Sequence changes in an antibody Fv modelled against an Asgard PaaI family thioesterase

The starting design was an antibody Fv that sat across several strands and two basic loop segments of its target, a PaaI family thioesterase from the Asgard group. All structures and binding outcomes were predicted, and none was tested experimentally.

Target: MDPKKLKEYAQRDNYFEFMGIQVLDIREGKAKVSLKFENKFMNFFNAGHGGAIYSLADSAFQLACNASADIEIAVALSTNLNHIKKVEVGERLVADAEVIASTRKTSITEINIKNEKEELVAVFRGVAYLKRKKEAA

Starting design: VH: QVQLVQSGAEVKKPGSSVKVSCKASGYTVSDYEMHWVRQAPGQGLEWIGWINLFMDDIEYNEKFKGKATITADESTNTAYMELSSLRSEDTAVYYCARSKDDIPLIYWGQGTLVTVSS VL: DIQMTQSPSTLSASVGDRVTITCRSSQSLKLLLGDNLLEWYQQKPGKAPKLLIYKASKLQSGVPARFSGSGSGTEFTLTISSLQPDDFATYYCFQDYYTTGTFGQGTKVEVK

The two are predicted to dock like this:
Amino acid sequence: MDPKKLKEYAQRDNYFEFMGIQVLDIREGKAKVSLKFENKFMNFFNAGHGGAIYSLADSAFQLACNASADIEIAVALSTNLNHIKKVEVGERLVADAEVIASTRKTSITEINIKNEKEELVAVFRGVAYLKRKKEAA
Amino acid sequence: QVQLVQSGAEVKKPGSSVKVSCKASGYTVSDYEMHWVRQAPGQGLEWIGWINLFMDDIEYNEKFKGKATITADESTNTAYMELSSLRSEDTAVYYCARSKDDIPLIYWGQGTLVTVSS
Amino acid sequence: DIQMTQSPSTLSASVGDRVTITCRSSQSLKLLLGDNLLEWYQQKPGKAPKLLIYKASKLQSGVPARFSGSGSGTEFTLTISSLQPDDFATYYCFQDYYTTGTFGQGTKVEVK
């Protein structure tokens, strides 16, 4: 999907709106999204909930792997999230996704999740199955 | 060793249908993509469609949508291609061929001649 | 559907000649990370096609080194550096980068 069109779709995404996920940038094979970790995203130990971090990373992954004019749809086959730093209430995280490998039917995207101090909070890797358009727009 | 063995030649009347089989050995049919390709006498290769059974992903050349049906049966390790509403223009050799992602069409069936005549 | 146009449709040549066949795609076949998903097949009468070249330029195992492929994006070339008697055949380019596959119309290489 063309990155400009994909950004328009993302601005109307119900889950992005529900979570408060902001789309910062979408380019060919790349995406950046952010989320402010308000109290509702904290776990029992007052740390950022792993599910919320996953939602942010997965949103970047979904946008990045679909951000190409020759792709009709890219769907997740597998994802992995590794946590590095605790997330404190009120922190804004940025997930920065980049497609790092592509074949005819698959792609691999790496996502780095950082706080406002540019410290790495988590890393995410996604594998997508690709359905390409019959011809590029 | 990987091998694709197709069903035998068929002679059909216009308006009928034909189902060509492609039995795979040396691998599991659901682990790879299977393509179907035809070649009319004296003509070039024409891609019909393909199936990835594991991903439930089936695609057809637009020309063959509604005319060709591609299926596979894991229990017999066999892929099938059925053509309906046969016309004389459908007289061709029909091939099956295997791929996976970036792995190209290395293994081909021997071909099945389908003759459509009045 | 993606269109694949080969040139020439028929080529007359002698043993030892350098043979060049071109293939043009209506859309780019280049992956985001640089690979071109274009294949070349050889076919002799009564036989299934045989893979020669994949990813535009990579030689399939067991294929003689006189065959080479080049090109990127929408323009691709198959070259036979010194034609041998075994090389009189029909050659097809093929793409399945997009959702549907497409063969070129073929190039028949004949004895001059």
């Amino acid at each position: 999907m063309d990155p400009k069109k994909l950004k328009e779709y993302a601005q109307r995404d119900n889950y992005f709106e529900f979570m408060g996920i902001q789309v910062l940038d979408i380019r060919e094979g790349k995406a950046k999204v952010s989320l402010k970790f308000e109290n509702k995203f904290m776990n029992f130990f007052n740390a950022g909930h792993g599910g919320a971090i996953y939602s942010l990373a997965d949103s970047a992954f979904q946008l990045a792997c679909n951000a190409s004019a020759d792709i009709e749809i890219a769907v997740a086959l597998s994802t992995n999230l590794n946590h590095i730093k605790k997330v404190e209430v009120g922190e804004r995280l940025v997930a920065d996704a980049e497609v790092i490998a592509s074949t005819r039917k698959t792609s691999i995207t790496e996502i780095n999740i950082k706080n406002e101090k540019e410290e790495l909070v988590a890393v995410f890797r996604g594998v997508a199955y690709l359905k390409r358009k019959k011809e590029a727009a | 060793q990987v091998q694709l063995v197709q069903s035998g030649a068929e002679v059909k009347k216009p308006g009928s249908s034909v189902k060509v089989s492609c039995k795979a050995s040396g691998y599991t049919v659901s682990d790879y993509e299977m393509h179907w390709v035809r070649q009319a006498p004296g003509q070039g290769l024409e891609w019909i469609g393909w199936i990835n059974l594991f991903m439930d992903d089936i695609e057809y050349n637009e020309k063959f949508k509604g005319k060709a049906t591609i299926t596979a049966d894991e229990s017999t390790n066999t892929a099938y291609m059925e053509l309906s509403s046969l016309r004389s223009e459908d007289t061709a050799v029909y091939y099956c061929a295997r791929s996976k992602d970036d792995i190209p069409l290395i293994y081909w069936g021997q071909g099945t001649l389908v003759t459509v005549s009045s | 559907d993606i269109q694949m146009t080969q040139s020439p449709s028929t080529l007359s040549a002698s043993v030892g000649d350098r043979v060049t066949i071109t293939c043009r795609s209506s859309q780019s076949l280049k992956l985001l990370l640089g690979d071109n998903l274009l294949e070349w097949y050889q076919q002799k009468p009564g036989k299934a096609p045989k893979l020669l070249i994949y990813k535009a330029s990579k030689l399939q195992s067991g294929v003689p080194a006189r065959f080479s492929g080049s090109g990127s994006g929408t323009e691709f070339t198959l070259t036979i550096s010194s034609l041998q008697p075994d090389d009189f055949a029909t050659y097809y380019c093929f793409q399945d980068y997009y959702t549907t596959g497409t063969f070129g119309q073929g190039t028949k290489v004949e004895v001059k």

Numbering is sequential along each chain, and residues not marked heavy or light are the target's. Heavy Glu33 and light Asp96 formed salt bridges with Arg104, heavy Asp57 with Lys105, and heavy Glu59 with Lys131. Leucines in light CDR1 lay along the stretch from Val99 to Arg104, while light CDR3 held the target's C-terminal tail. Each mutant was built on the best design so far, called the template.

The first mutant combined heavy Met55Val with light Leu32Tyr/Tyr97Trp. The methionine had rested on Leu77 and Tyr129, the leucine on Glu28 and Val99, and the tyrosine had hydrogen-bonded to Asp70 and Arg132. Predicted affinity fell sharply. No reliable pose emerged, although losing the tyrosine hydroxyl may have contributed.

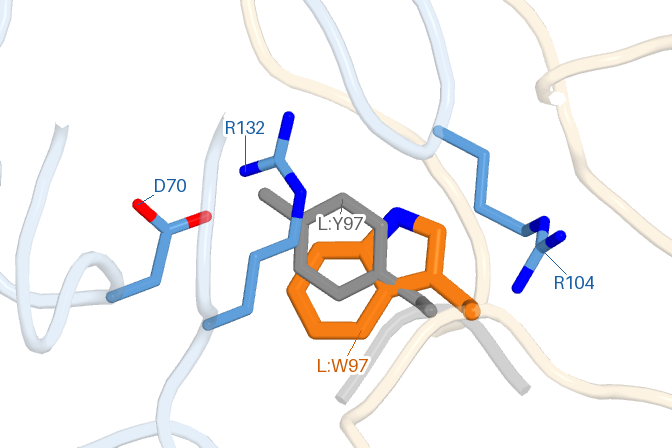
Light Tyr97Trp is shown with Asp70, Arg104 and Arg132, the old side chain in gray, the new in orange and target residues in blue. Throughout, dashed lines are the polar contacts of just the one model drawn; the discussion ignores those that don't recur across predictions.

Heavy Ser99Tyr and light Leu37Val/Tyr98Arg replaced a serine that grazed Arg104, a leucine packed against it, and a tyrosine lying along Lys133 to Ala136. This mutant was expected to bind far less readily. It could not be placed confidently; an arginine beside the tail's lysines was one plausible liability.

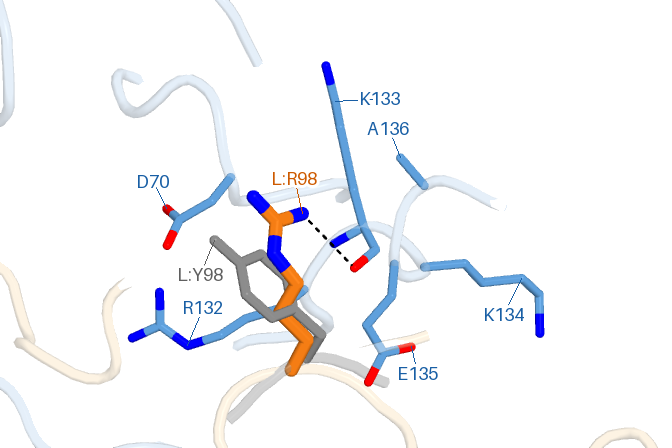
Light Tyr98Arg is shown with Asp70 and Arg132 to Ala136.

Light Leu32Asn/Leu37Asp/Tyr98Glu put polar groups where the old residues had met Glu28 and Val99, Arg104, and the tail, respectively. The modelled interaction suffered badly, leaving no dependable pose. Added acid apparently could not substitute for nonpolar packing, even on this basic surface.

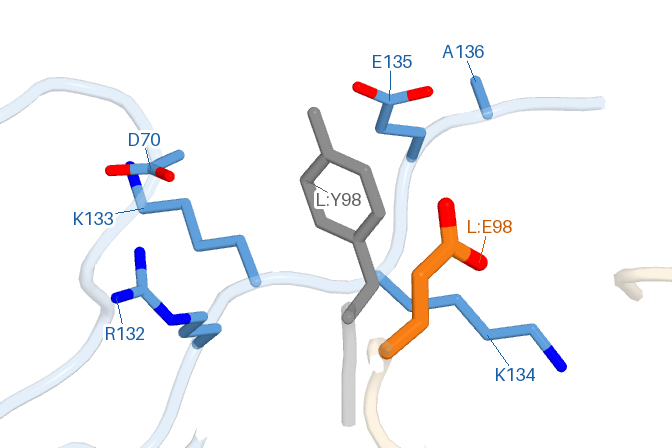
Light Tyr98Glu is shown with Asp70 and Arg132 to Ala136.

Heavy Ser99Glu/Asp102Met with light Tyr98Leu altered the serine near Arg104, the tyrosine on the tail, and an aspartate that touched Thr103 and hydrogen-bonded to the Arg104 backbone. Computed affinity was greatly reduced. Without a trustworthy structure, the cause remained open.

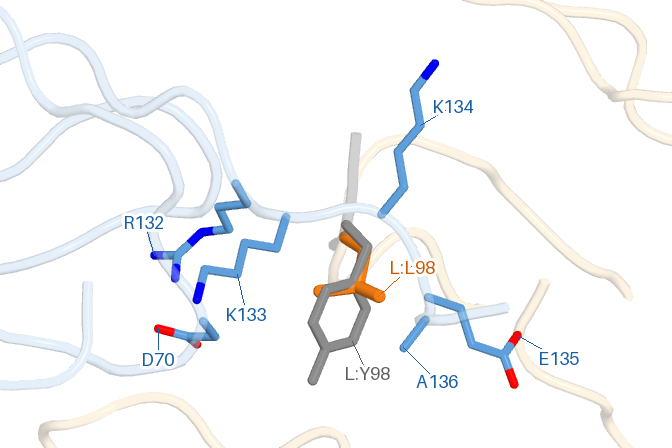
Light Tyr98Leu is shown with Asp70 and Arg132 to Ala136.

Heavy Met55Ile and light Leu31Glu/Leu33Asn replaced the methionine on Leu77 and Tyr129, one leucine on Thr103, and another on Ile100 and Ala101. The Fv was predicted to bind much less readily. Its placement was uncertain, but asparagine probably matched the nonpolar strand residues poorly.

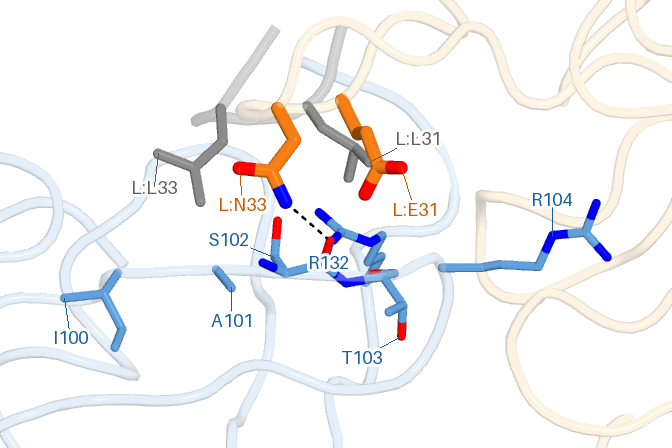
Light Leu31Glu/Leu33Asn is shown with Ile100 to Arg104 and Arg132.

Heavy Met55Ile was next paired with light Leu37Ala/Tyr97Val, shortening the leucine on Arg104 and the tyrosine that reached Asp70 and Arg132. The predicted interaction weakened severely, and no pose was convincing. The smaller side chains may have fallen short of both arginines.

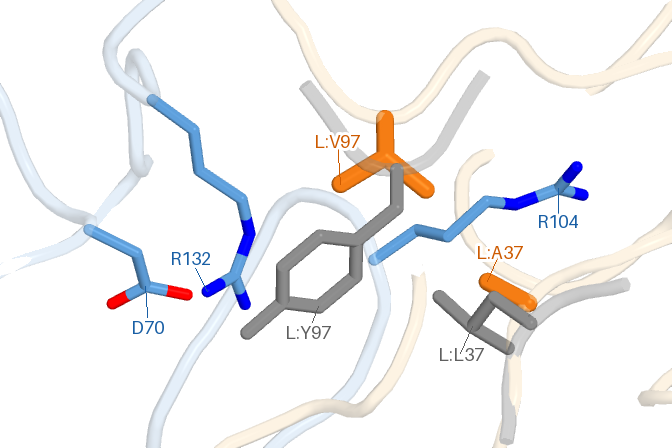
Light Leu37Ala/Tyr97Val is shown with Asp70, Arg104 and Arg132.

Heavy Asp101Asn came with light Leu32Pro/Tyr97Lys. The aspartate had hydrogen-bonded along Thr103 to Lys105, the leucine had touched Glu28 and Val99, and the tyrosine Asp70 and Arg132. The mutant was expected to bind less readily, so the starting design remained the template. The asparagine kept the hydrogen bonds and added one to Thr106. The lysine paired with Asp70 but gave up Arg132, and the proline only brushed Asp70. Light Leu33 also left Ile100, suggesting that lost packing outweighed the polar gains.

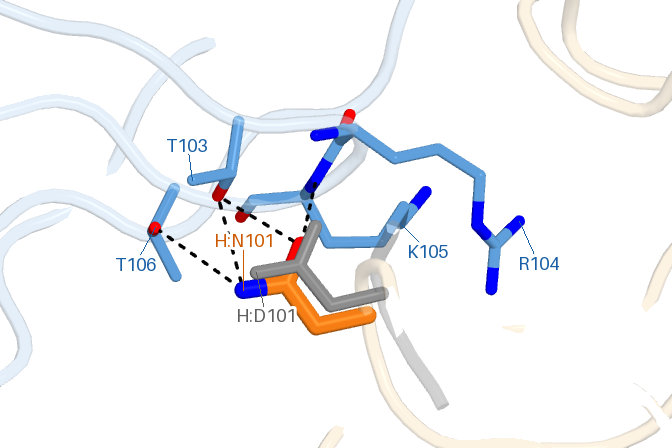
Heavy Asp101Asn is shown with Thr103 to Thr106.

Heavy Lys100Thr and light Leu31Ile/Leu32Lys replaced a lysine with no lasting target contact, the leucine on Thr103, and the leucine on Glu28 and Val99. Predicted affinity improved, and this mutant became the template. The threonine backbone hydrogen-bonded to Arg104, the isoleucine packed against Ser102, Thr103 and Arg132, and the new lysine lay against Glu28. Salt bridges formed from heavy Glu33 to Lys105 and heavy Asp57 to Lys131, although heavy Asp101 lost its bonds to Thr103 and Arg104. Broader packing and better charge matching probably helped, but no change was tested alone.

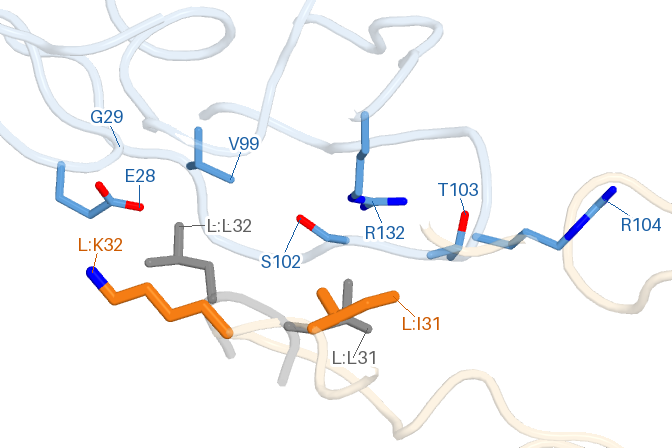
Light Leu31Ile/Leu32Lys is shown with Glu28, Val99, Ser102 to Arg104 and Arg132.

Light Ile31Thr/Asp96Tyr/Tyr98Trp changed that new isoleucine, the aspartate paired with Arg104, and the tyrosine on Lys133 and Lys134. The computed interaction suffered heavily. No credible pose resulted, and removal of an acidic partner for Arg104 was a likely factor.

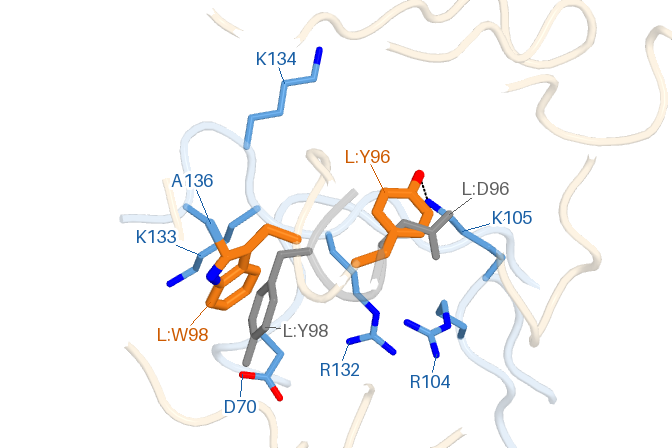
Light Asp96Tyr/Tyr98Trp is shown with Asp70, Arg104, Lys105 and Arg132 to Lys134.

Heavy Asp102Glu/Ile103Ala and light Leu33Asn altered an aspartate on Thr103, an isoleucine skimming Arg104, and the leucine on Val99 and Ile100. Modelled affinity dropped steeply. The complex was unresolved, though a polar residue facing the nonpolar strand was again suspect.

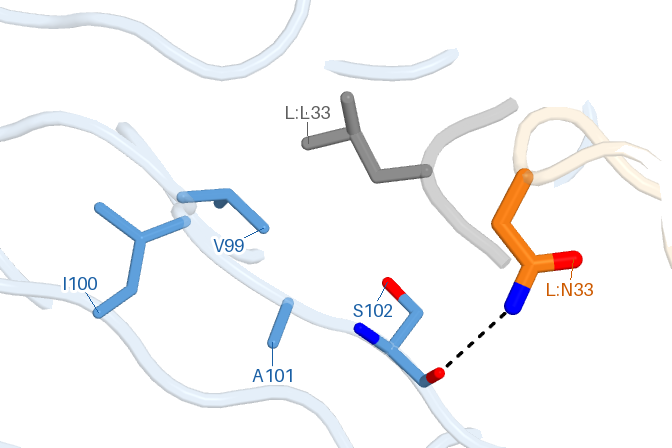
Light Leu33Asn is shown with Val99 to Ser102.

Heavy His35Asp and light Ile31Glu/Lys32Phe replaced a histidine at the edge of Arg104, the isoleucine on Ser102, Thr103 and Arg132, and the lysine on Glu28. The Fv was predicted to bind far less readily. The phenylalanine spread over Glu28, Gly29, Ser68 and Val99, but the aspartate found no steady partner and the glutamate made only glancing contacts. Heavy Met55 left Leu77 and light Leu33 left Val99, so the ring's gains seemingly did not offset packing lost elsewhere.

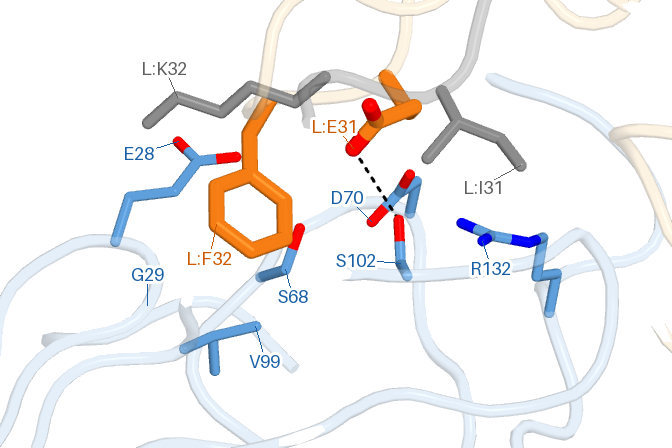
Light Ile31Glu/Lys32Phe is shown with Glu28, Gly29, Ser68, Asp70, Val99, Ser102 and Arg132.

Heavy Trp50Ser/Asp57Ser/Glu59Asp shortened a tryptophan that grazed Lys105 and Tyr129, an aspartate bonded to Tyr129 and Lys131, and a glutamate also paired with Lys131. The predicted interaction was essentially unaffected, and the template was kept. The serines made little or no contact, and heavy Glu33 lost its bridge to Arg104. However, heavy Asp59 still paired with Lys131, heavy Asn52 hydrogen-bonded to Tyr129, and heavy Phe54 covered Leu77 and Tyr129, which may have compensated.

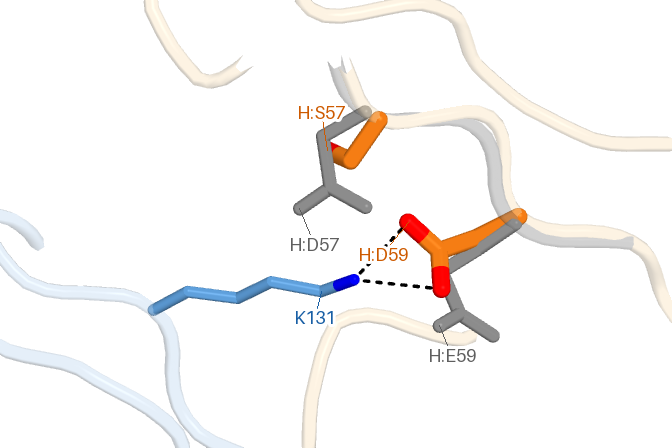
Heavy Asp57Ser/Glu59Asp is shown with Lys131, the old binder overlaid on the new pose.

Heavy Ile58Met/Asp101Asn was combined with light Lys58Thr. Of the old residues, only the aspartate had held the target steadily, through a bond between its backbone and that of Lys105. Predicted affinity improved, making this the template. The asparagine kept that bond and packed against Lys105 and Thr106, the methionine brushed Lys131, and the threonine made no lasting contact. Light Tyr98 gained Glu135 and Ala136, while heavy Asp102 loosened from Thr103. The asparagine's fit may have helped, but it was never isolated and had also appeared in a poorer mutant.

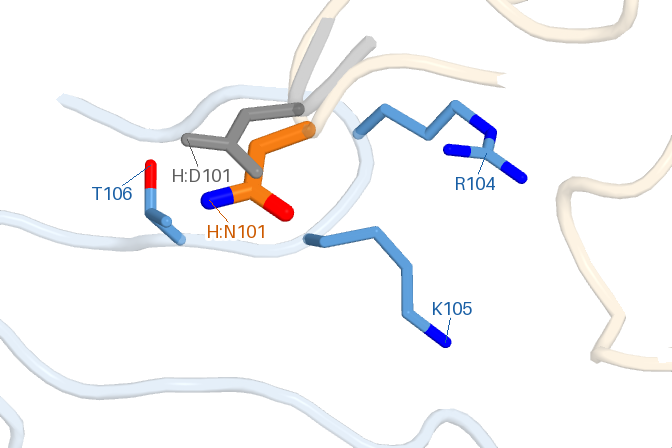
Heavy Asp101Asn is shown with Arg104, Lys105 and Thr106.

Heavy Asp102Pro and light Leu33Ile/Tyr98Leu replaced an aspartate just reaching Thr103 and Arg104, a leucine covering Val99 to Ala101 with a backbone bond to Ser102, and the tyrosine on Lys134 to Ala136. This mutant was expected to bind much less readily. No firm pose was obtained; altered loop shapes or loss of the aromatic ring could have been responsible.

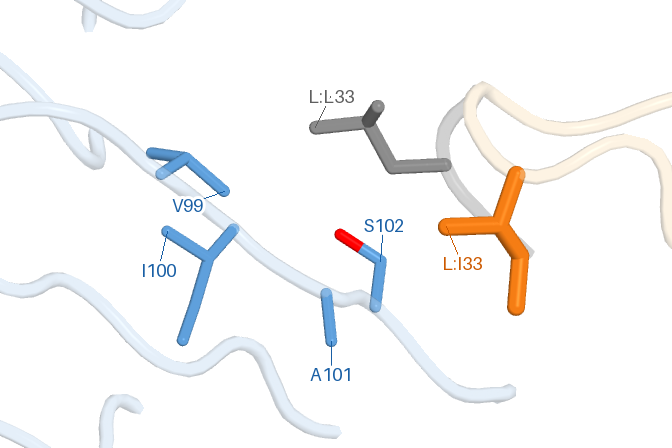
Light Leu33Ile is shown with Val99 to Ser102, the mutant overlaid on the template's pose.

The best design carried heavy Ile58Met/Lys100Thr/Asp101Asn and light Leu31Ile/Leu32Lys/Lys58Thr. Its interface was modelled confidently, and its predicted binding was far better than at the start.

Final design: VH: QVQLVQSGAEVKKPGSSVKVSCKASGYTVSDYEMHWVRQAPGQGLEWIGWINLFMDDMEYNEKFKGKATITADESTNTAYMELSSLRSEDTAVYYCARSTNDIPLIYWGQGTLVTVSS VL: DIQMTQSPSTLSASVGDRVTITCRSSQSLKIKLGDNLLEWYQQKPGKAPKLLIYKASTLQSGVPARFSGSGSGTEFTLTISSLQPDDFATYYCFQDYYTTGTFGQGTKVEVK

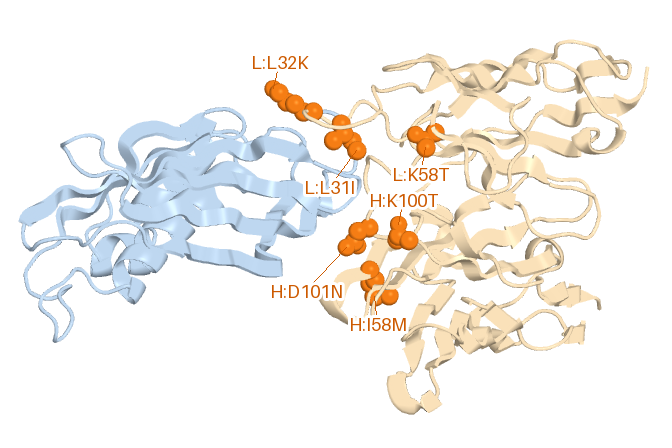
The final complex is shown with the target in pale blue, the binder in pale orange and side chains that differ from the start as orange spheres.

Overall, the predictions favored acidic partners for the target's basic residues: heavy Glu33 and light Asp96 at Arg104, and an acid at heavy 59 facing Lys131. Heavy Thr100 and heavy Asn101 held Arg104 and Lys105 through backbone bonds. On the light chain, the preferred set was aliphatic Ile31, Leu33 and Leu37 along Val99 to Arg104, Lys32 in a salt bridge with the target's Glu28, and tyrosines at 97 and 98 against the tail. Heavy 50, 57 and 59 tolerated being shortened together. The predictions disfavored mutants with polar residues at light 31 or 33, smaller residues at light 37, or replacements of either light-chain tyrosine, heavy Met55 or heavy Asp102. Because changes always came in groups, each of these positional preferences remained an inference.